Researcher: The target is an unannotated Actinomycetota protein, possibly just one domain: MRVVLDTNVFVSAAIQNGASHQIVDHLIRDNSDELVICYEILSELRDVLVSRPRLRKWISLDDAELYVEMIQLRFNFVPNPTDIIPISRDSDDDFILALAQRERADYVVSGDKDLLVLQIPELSIVTPAEFVTILKRNS

The starting design is a nanobody, numbered sequentially like the target: QVQLQESGGGLVQPGGSLRLSCAASGDTRLLYSRGWYRQSPGKQRELVATINVLYFTYHVYSVKGRFTISRENAKNAWYLQMNSLKPEDTGVYYCHAEDIFNGESWGQGTQVTVSS

Predicted starting complex, target first:
Amino acid sequence: MRVVLDTNVFVSAAIQNGASHQIVDHLIRDNSDELVICYEILSELRDVLVSRPRLRKWISLDDAELYVEMIQLRFNFVPNPTDIIPISRDSDDDFILALAQRERADYVVSGDKDLLVLQIPELSIVTPAEFVTILKRNS
Amino acid sequence: QVQLQESGGGLVQPGGSLRLSCAASGDTRLLYSRGWYRQSPGKQRELVATINVLYFTYHVYSVKGRFTISRENAKNAWYLQMNSLKPEDTGVYYCHAEDIFNGESWGQGTQVTVSS
């Protein structure tokens, strides 16, 4: 499966042992599914995990930098999308959709209600919990 | 290349405790998962517990609540604390590591025997 994760899925995966963690752990450890990612997502992840002081309660700076570096080294990156069409109420959501559609992703994983309500042909938008269920059926 | 060496195995009575240690040497920077496997006589090697780079742990159901994996970055080491040991826990215990490119490293194994 080809999957896009929004930035908050990566952030949640780093600080909580939940569905988001299971997804990112699966993608790092198993080559059967493909992560669709661009450098804008990595840059946003780095800004959240490394630059925001509140995150130090959950993850040390050294561990945050190592996690971001491991993602950068582990995965192949595609170009940032351009000419983004505003489909949703949030420009960050429009960015994720543009990436997923250009790259012909099968899934977008997000907890964002503005994304989850959209019905887009050939693209399934699911919560982290829903995607964990999908991963278990296909294992 | 990462090289792994186990220690801490031995003979113990049912209900007893052991602590296994794994020492890693070499280039450990890209290790993602660290863990313990075991092999009982006549069975395949099975996962016991893992701890990843973010300190999230997994324990197989049969050891959950009795065994605890931990790690110590300063020493490039991880541990398996085994409490309430049962005869079914008898086997050769292997430390294991996996890097972000799915490269695996294994120790030579340490015998754990739980017998009255």

How does it sit?

Modeller: All structures and outcomes here are computed, with no experiment behind them. The binder lies against a mostly helical surface. In CDR1, its Tyr32 hydrogen-bonds to target Asp25 and rests against Ile28 and Arg29. In CDR2, Asn52 hydrogen-bonds to target His21, Val53 meets Leu66 and Met70, Leu54 meets Ala14 and Tyr67, and Phe56 covers Ala14 through Asn17 plus His21. In CDR3, Glu98 forms a salt bridge with target Arg29, while Ile100 and Phe101 lie against target Leu73. This is our initial working design.

Researcher: Is L54F/F56G likely to reinforce the interaction?

Modeller: No, it is likely to undermine it badly, and no reliable pose emerges. Glycine removes the binder's ring over target Ala14 through Asn17, while phenylalanine may crowd the space Leu54 fills beside target Tyr67. Either could be responsible.

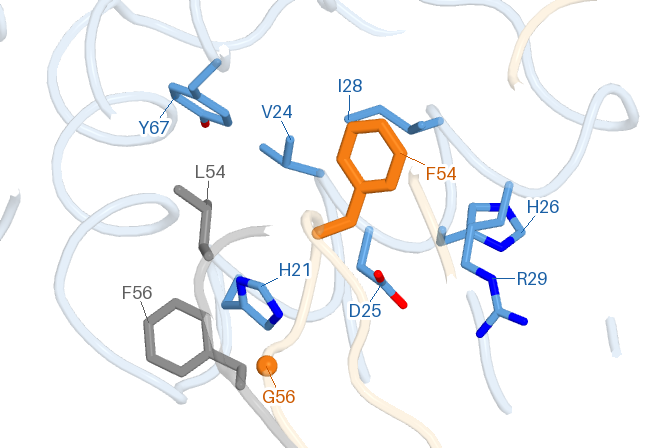
L54F/F56G laid onto the earlier pose, with old side chains gray, new ones orange and target residues, including His21 and Tyr67, blue. The close-ups each come from a single predicted structure, whose polar contacts are dashed; the text goes by what most predictions agree on, which may be fewer bonds.

Researcher: Imagine Y32L/V53A instead. How would predicted affinity compare?

Modeller: It is far lower, with no dependable placement. Leucine cannot make binder Tyr32's hydrogen bond to target Asp25, and alanine offers target Leu66 and Met70 less nonpolar surface than Val53 does.

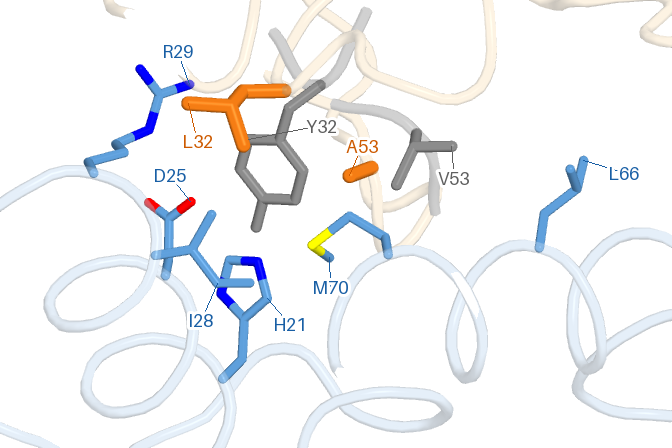
Y32L/V53A with target Asp25, Ile28, Arg29, Leu66 and Met70.

Researcher: Does Y55K/I100D lose affinity?

Modeller: Yes, the predicted loss is large, and the pose is uncertain. Binder Tyr55 only grazes target Asp63, which lysine might suit. But Ile100 lies on target Met70 and Leu73, its backbone hydrogen-bonding to Arg74, and burying aspartate against that greasy patch is plausibly costly.

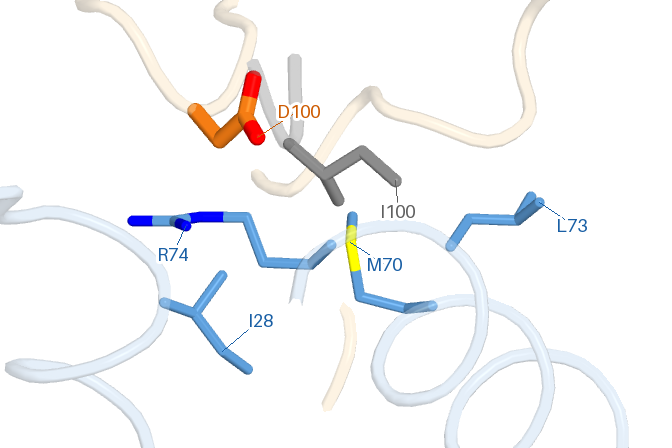
I100D with target Met70, Leu73 and Arg74.

Researcher: Is Y32A/F56L expected to bind worse than the working design?

Modeller: Yes, far worse, with no convincing pose. The binder gives up two aromatic rings. Alanine is too short to span target Asp25, Ile28 and Arg29, and leucine, though hydrophobic, lacks the flat face Phe56 presents around target His21.

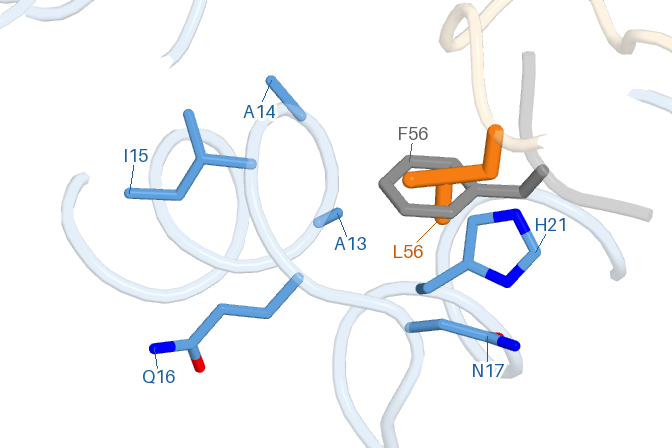
F56L with target Ala14 through Asn17 and His21.

Researcher: Does Y55E/F56M compromise recognition?

Modeller: Yes, severely in the prediction, which settles on no clear pose. Glutamate would bring negative charge near target Asp63, and flexible methionine may not fill in for the binder's rigid Phe56 ring.

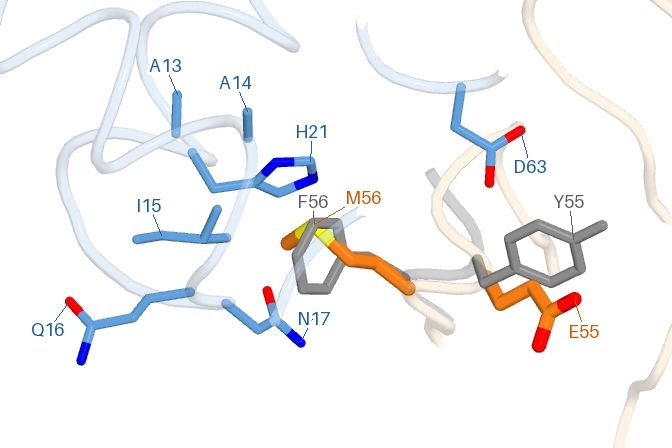
Y55E/F56M laid onto the earlier pose, with target Ala14 through Asn17, His21 and Asp63.

Researcher: Is L31T/Y55F likely to strengthen the interaction?

Modeller: No, it likely weakens it. Binder Thr31 only brushes target Met70, as leucine does. Phe55 settles against target Asp63 and Leu66, binder Arg29 reaches target Glu69 and Leu73, and binder Leu30 also reaches Leu73. However, Tyr32 loses target Asp25, hydrogen bond included, and Val53 loses Leu66. Those losses seem to outweigh the additions.

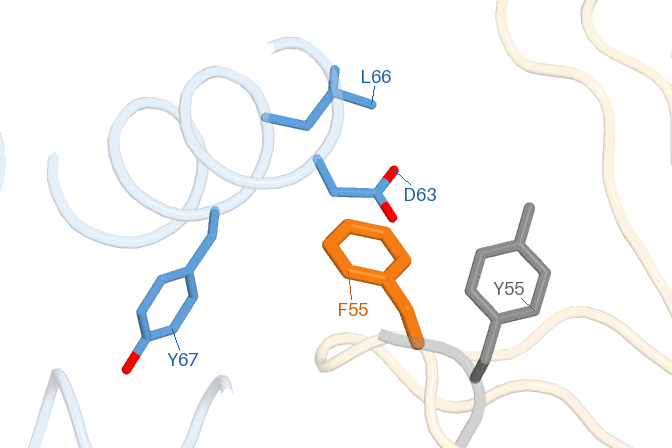
Y55F with target Asp63, Leu66 and Tyr67.

Researcher: Picture Y32E/F56I. Where does its predicted affinity fall?

Modeller: Far below the working design's, without a trustworthy pose. Glutamate puts an acid where binder Tyr32 bonds to acidic target Asp25, and branched isoleucine may fit poorly along the target's Ala14 to Asn17 stretch.

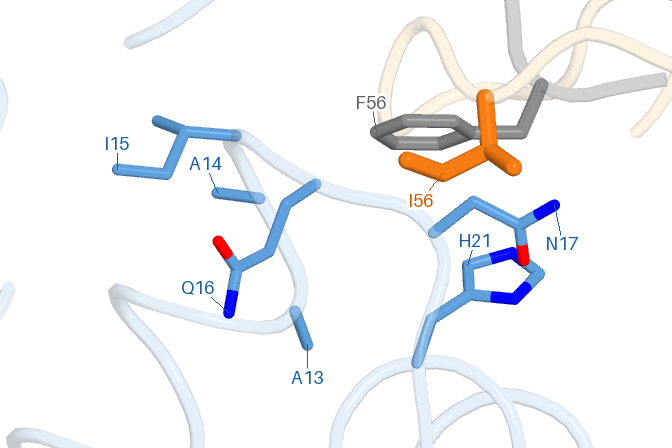
F56I with target Ala14 through Asn17 and His21.

Researcher: Does R29N/T57Q cost affinity?

Modeller: Yes, a great deal is predicted to go, along with any clear pose. Binder Arg29 only skims target Leu66 and Met70, and Thr57 skims Asn17, so these contacts don't explain it. Losing a positive charge near target Glu69 is one possibility.

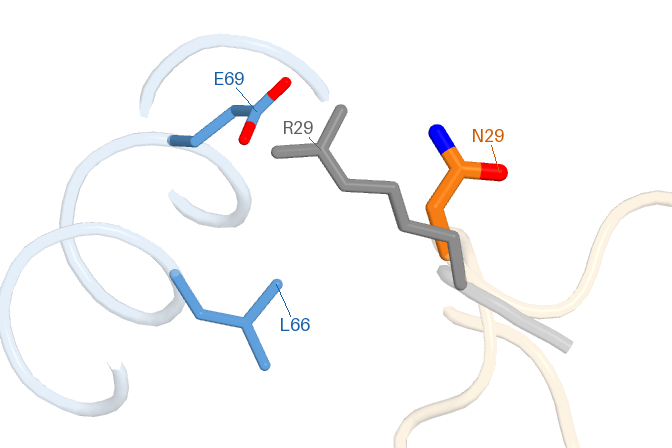
R29N with target Leu66 and Glu69.

Researcher: Is L31G/N102S a poorer binder in the model?

Modeller: Yes, much poorer, and it cannot be placed reliably. Binder Leu31 has little contact with target Met70, and Asn102 has little with target Ile28, Arg29 and Asn31. Glycine might loosen CDR1, but the contacts give no answer.

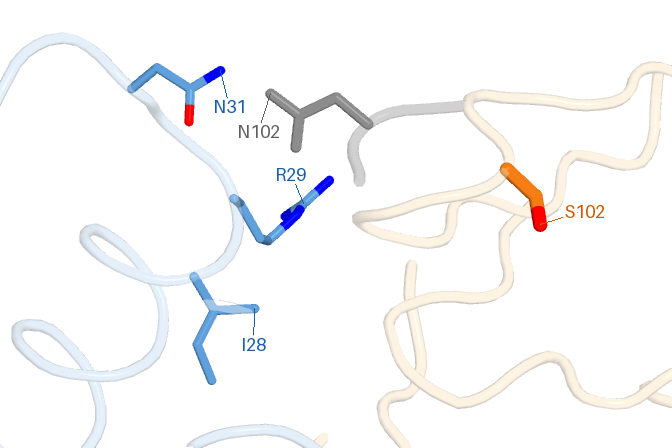
N102S laid onto the earlier pose, with target Ile28, Arg29 and Asn31.

Researcher: Does Y55R/N102G impair recognition?

Modeller: No, predicted recognition improves, and this becomes the working design. Where tyrosine hardly reaches, binder Arg55 presses against target Asp63 and forms a salt bridge. Binder Arg71 also pairs with that aspartate, and binder Asn73 hydrogen-bonds to it. Gly102 makes no steady contact, while neighboring Phe101 shifts from target Leu73 to Arg74. Charge pairing or a freer CDR3 could each help, and this trial cannot separate them.

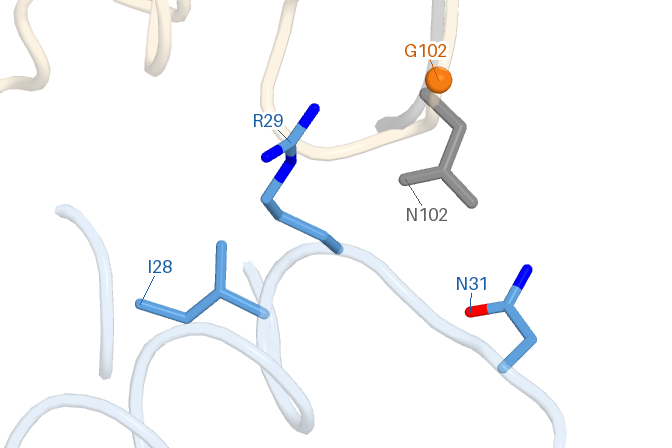
N102G with target Ile28, Arg29 and Asn31.

Researcher: Is R55Y/E98S likely to reinforce the interaction further?

Modeller: Yes, it likely does, so the working design now has Tyr55 back, Ser98 and Gly102. The binder loses the salt bridges and hydrogen bond to target Asp63, and Ser98 gives up the salt bridge to target Arg29. Meanwhile Phe101 returns from target Arg74 to Leu73, joined there by binder Leu30. That nonpolar packing may be worth more than the charge pairs, which pay a price for shedding water.

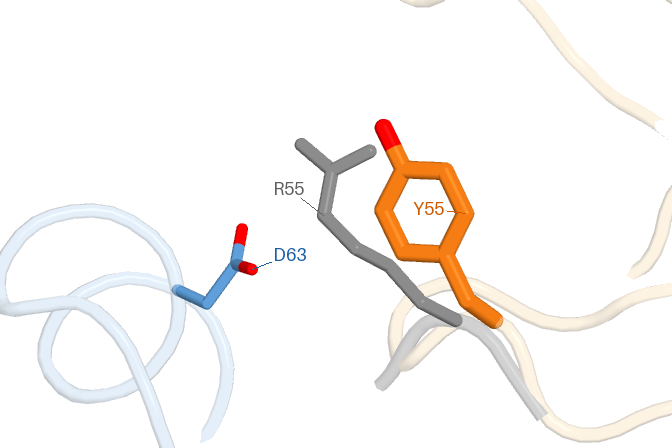
R55Y with target Asp63.

Researcher: Imagine adding L30V/I100Y to that. How would predicted affinity compare?

Modeller: It is far lower, with no credible pose. Shorter valine may miss target Leu73, which binder Leu30 reaches, and tyrosine may be too bulky for Ile100's place against target Met70, Leu73 and Arg74.

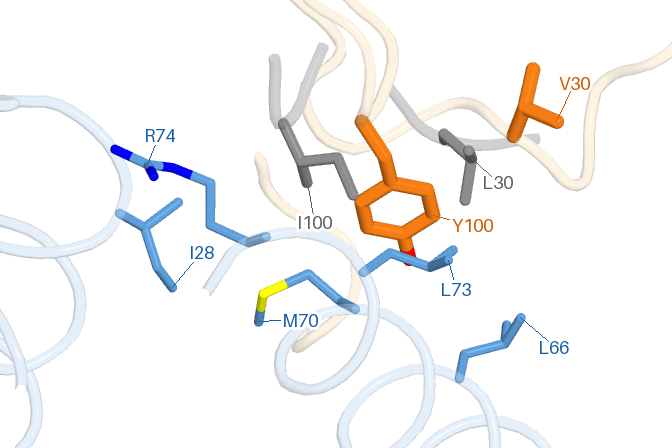
L30V/I100Y with target Met70, Leu73 and Arg74.

Researcher: Does Y55H/I100V lose affinity?

Modeller: No, predicted affinity is roughly preserved, and the working design stays. Binder Val100 still touches target Met70 and Arg74, but loses Leu73 and the backbone hydrogen bond. His55 gains a hydrogen bond to target Asp63, and Tyr32 picks up Met70, so the changes may cancel.

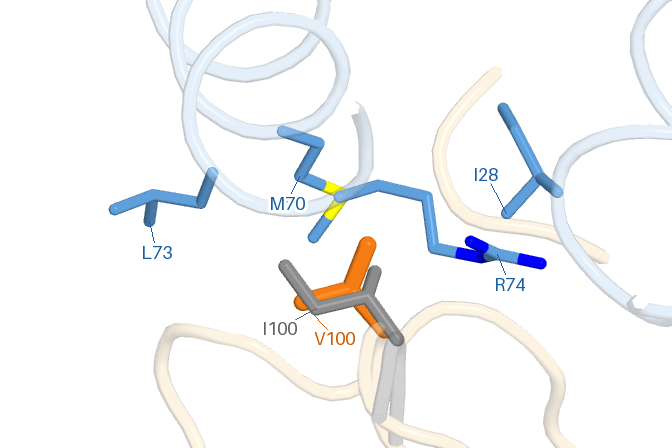
I100V with target Ile28, Met70, Leu73 and Arg74.

Researcher: Is Y32E/F56S predicted to bind worse?

Modeller: Yes, far worse, and no firm pose appears. Binder Glu32 again risks repelling target Asp25, while small, polar serine cannot cover the target surface beneath Phe56.

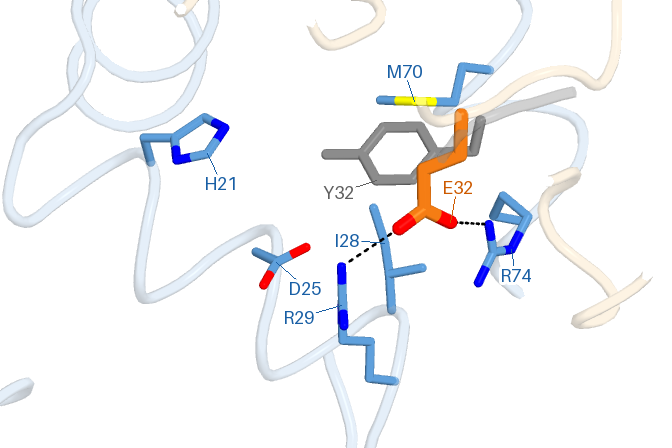
Y32E with target Asp25, Ile28 and Arg29.

Researcher: Does S33D/V53L compromise recognition?

Modeller: Yes, the predicted drop is large. Binder Asp33 forms a salt bridge with target Arg29, which serine merely grazes, and Leu53 keeps valine's contacts with target Leu66 and Met70. Binder Leu30 does lose target Leu73, perhaps because the larger leucine nudges the loops, but that hardly explains so steep a fall.

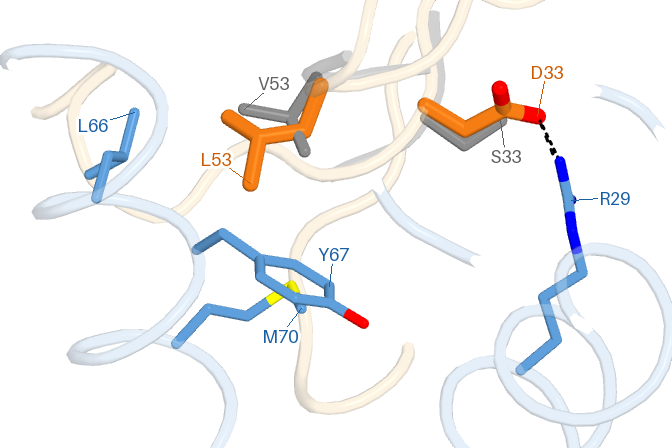
S33D/V53L with target Arg29, Leu66, Tyr67 and Met70.

Researcher: Is L31A/I100V likely to strengthen the interaction?

Modeller: No, it likely weakens it. Binder Ala31 stays marginal at target Met70. Val100 keeps only Met70, losing target Leu73 and Arg74, backbone bond included. Valine is tolerated alongside His55, so either that histidine compensates or Leu31 matters in ways its contacts don't show.

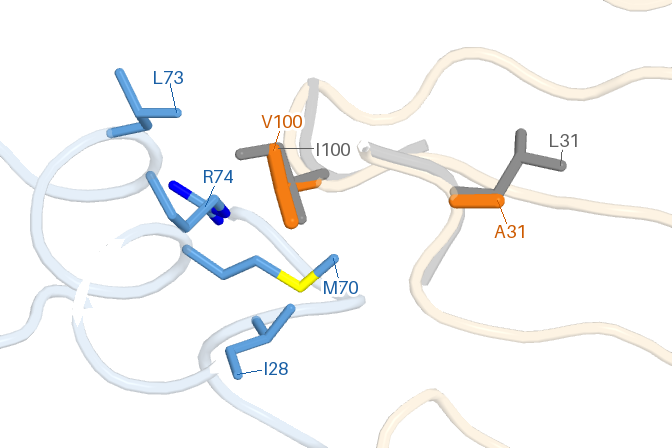
L31A/I100V with target Met70, Leu73 and Arg74.

Researcher: Which design comes out best overall?

Modeller: The one carrying E98S/N102G, predicted to bind far better than the start: QVQLQESGGGLVQPGGSLRLSCAASGDTRLLYSRGWYRQSPGKQRELVATINVLYFTYHVYSVKGRFTISRENAKNAWYLQMNSLKPEDTGVYYCHASDIFGGESWGQGTQVTVSS

Its modelled interface is confident. Neither swapped residue holds a steady target contact, so their benefit is probably indirect, and neither is tested alone. Compared with the start, binder Leu30 reaches target Leu73, Ile100 packs more fully against target Arg74, and binder Arg29 forms a salt bridge with target Glu69.

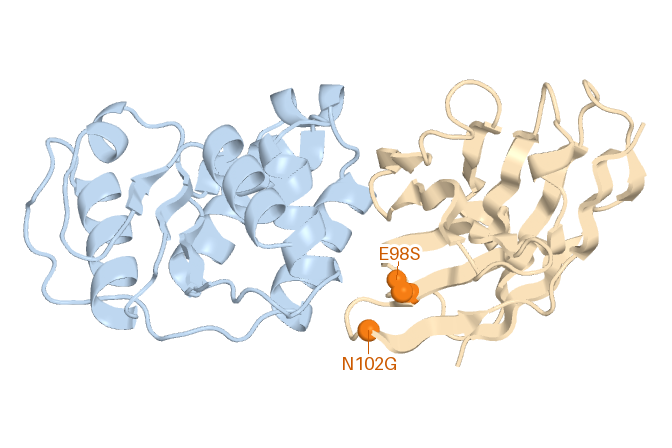
The final complex, with the target pale blue, the binder pale orange and the E98S/N102G side chains as orange spheres.

Researcher: So what does this target want from a binder?

Modeller: The predictions favor keeping two aromatic residues on the binder: Tyr32, hydrogen-bonded to target Asp25, and Phe56, spread over target Ala14 through Asn17 and His21. Every variant replacing either fares far worse, though always with another swap present. Between them, the best design keeps Asn52 bonded to target His21 and Leu54 against Ala14 and Tyr67.

The target's Leu66, Met70 and Leu73 patch appears to want closely fitted nonpolar side chains: binder Leu30, Val53, Ile100 and Phe101. The best design also pairs binder Arg29 with target Glu69, retains Leu31 and has small residues at 98 and 102, while position 55 accepts some variety.

The predictions argue against acids at binder positions 32 or 100, extra bulk at 53, 54 or 100, and chasing salt bridges at the expense of packing around target Leu73.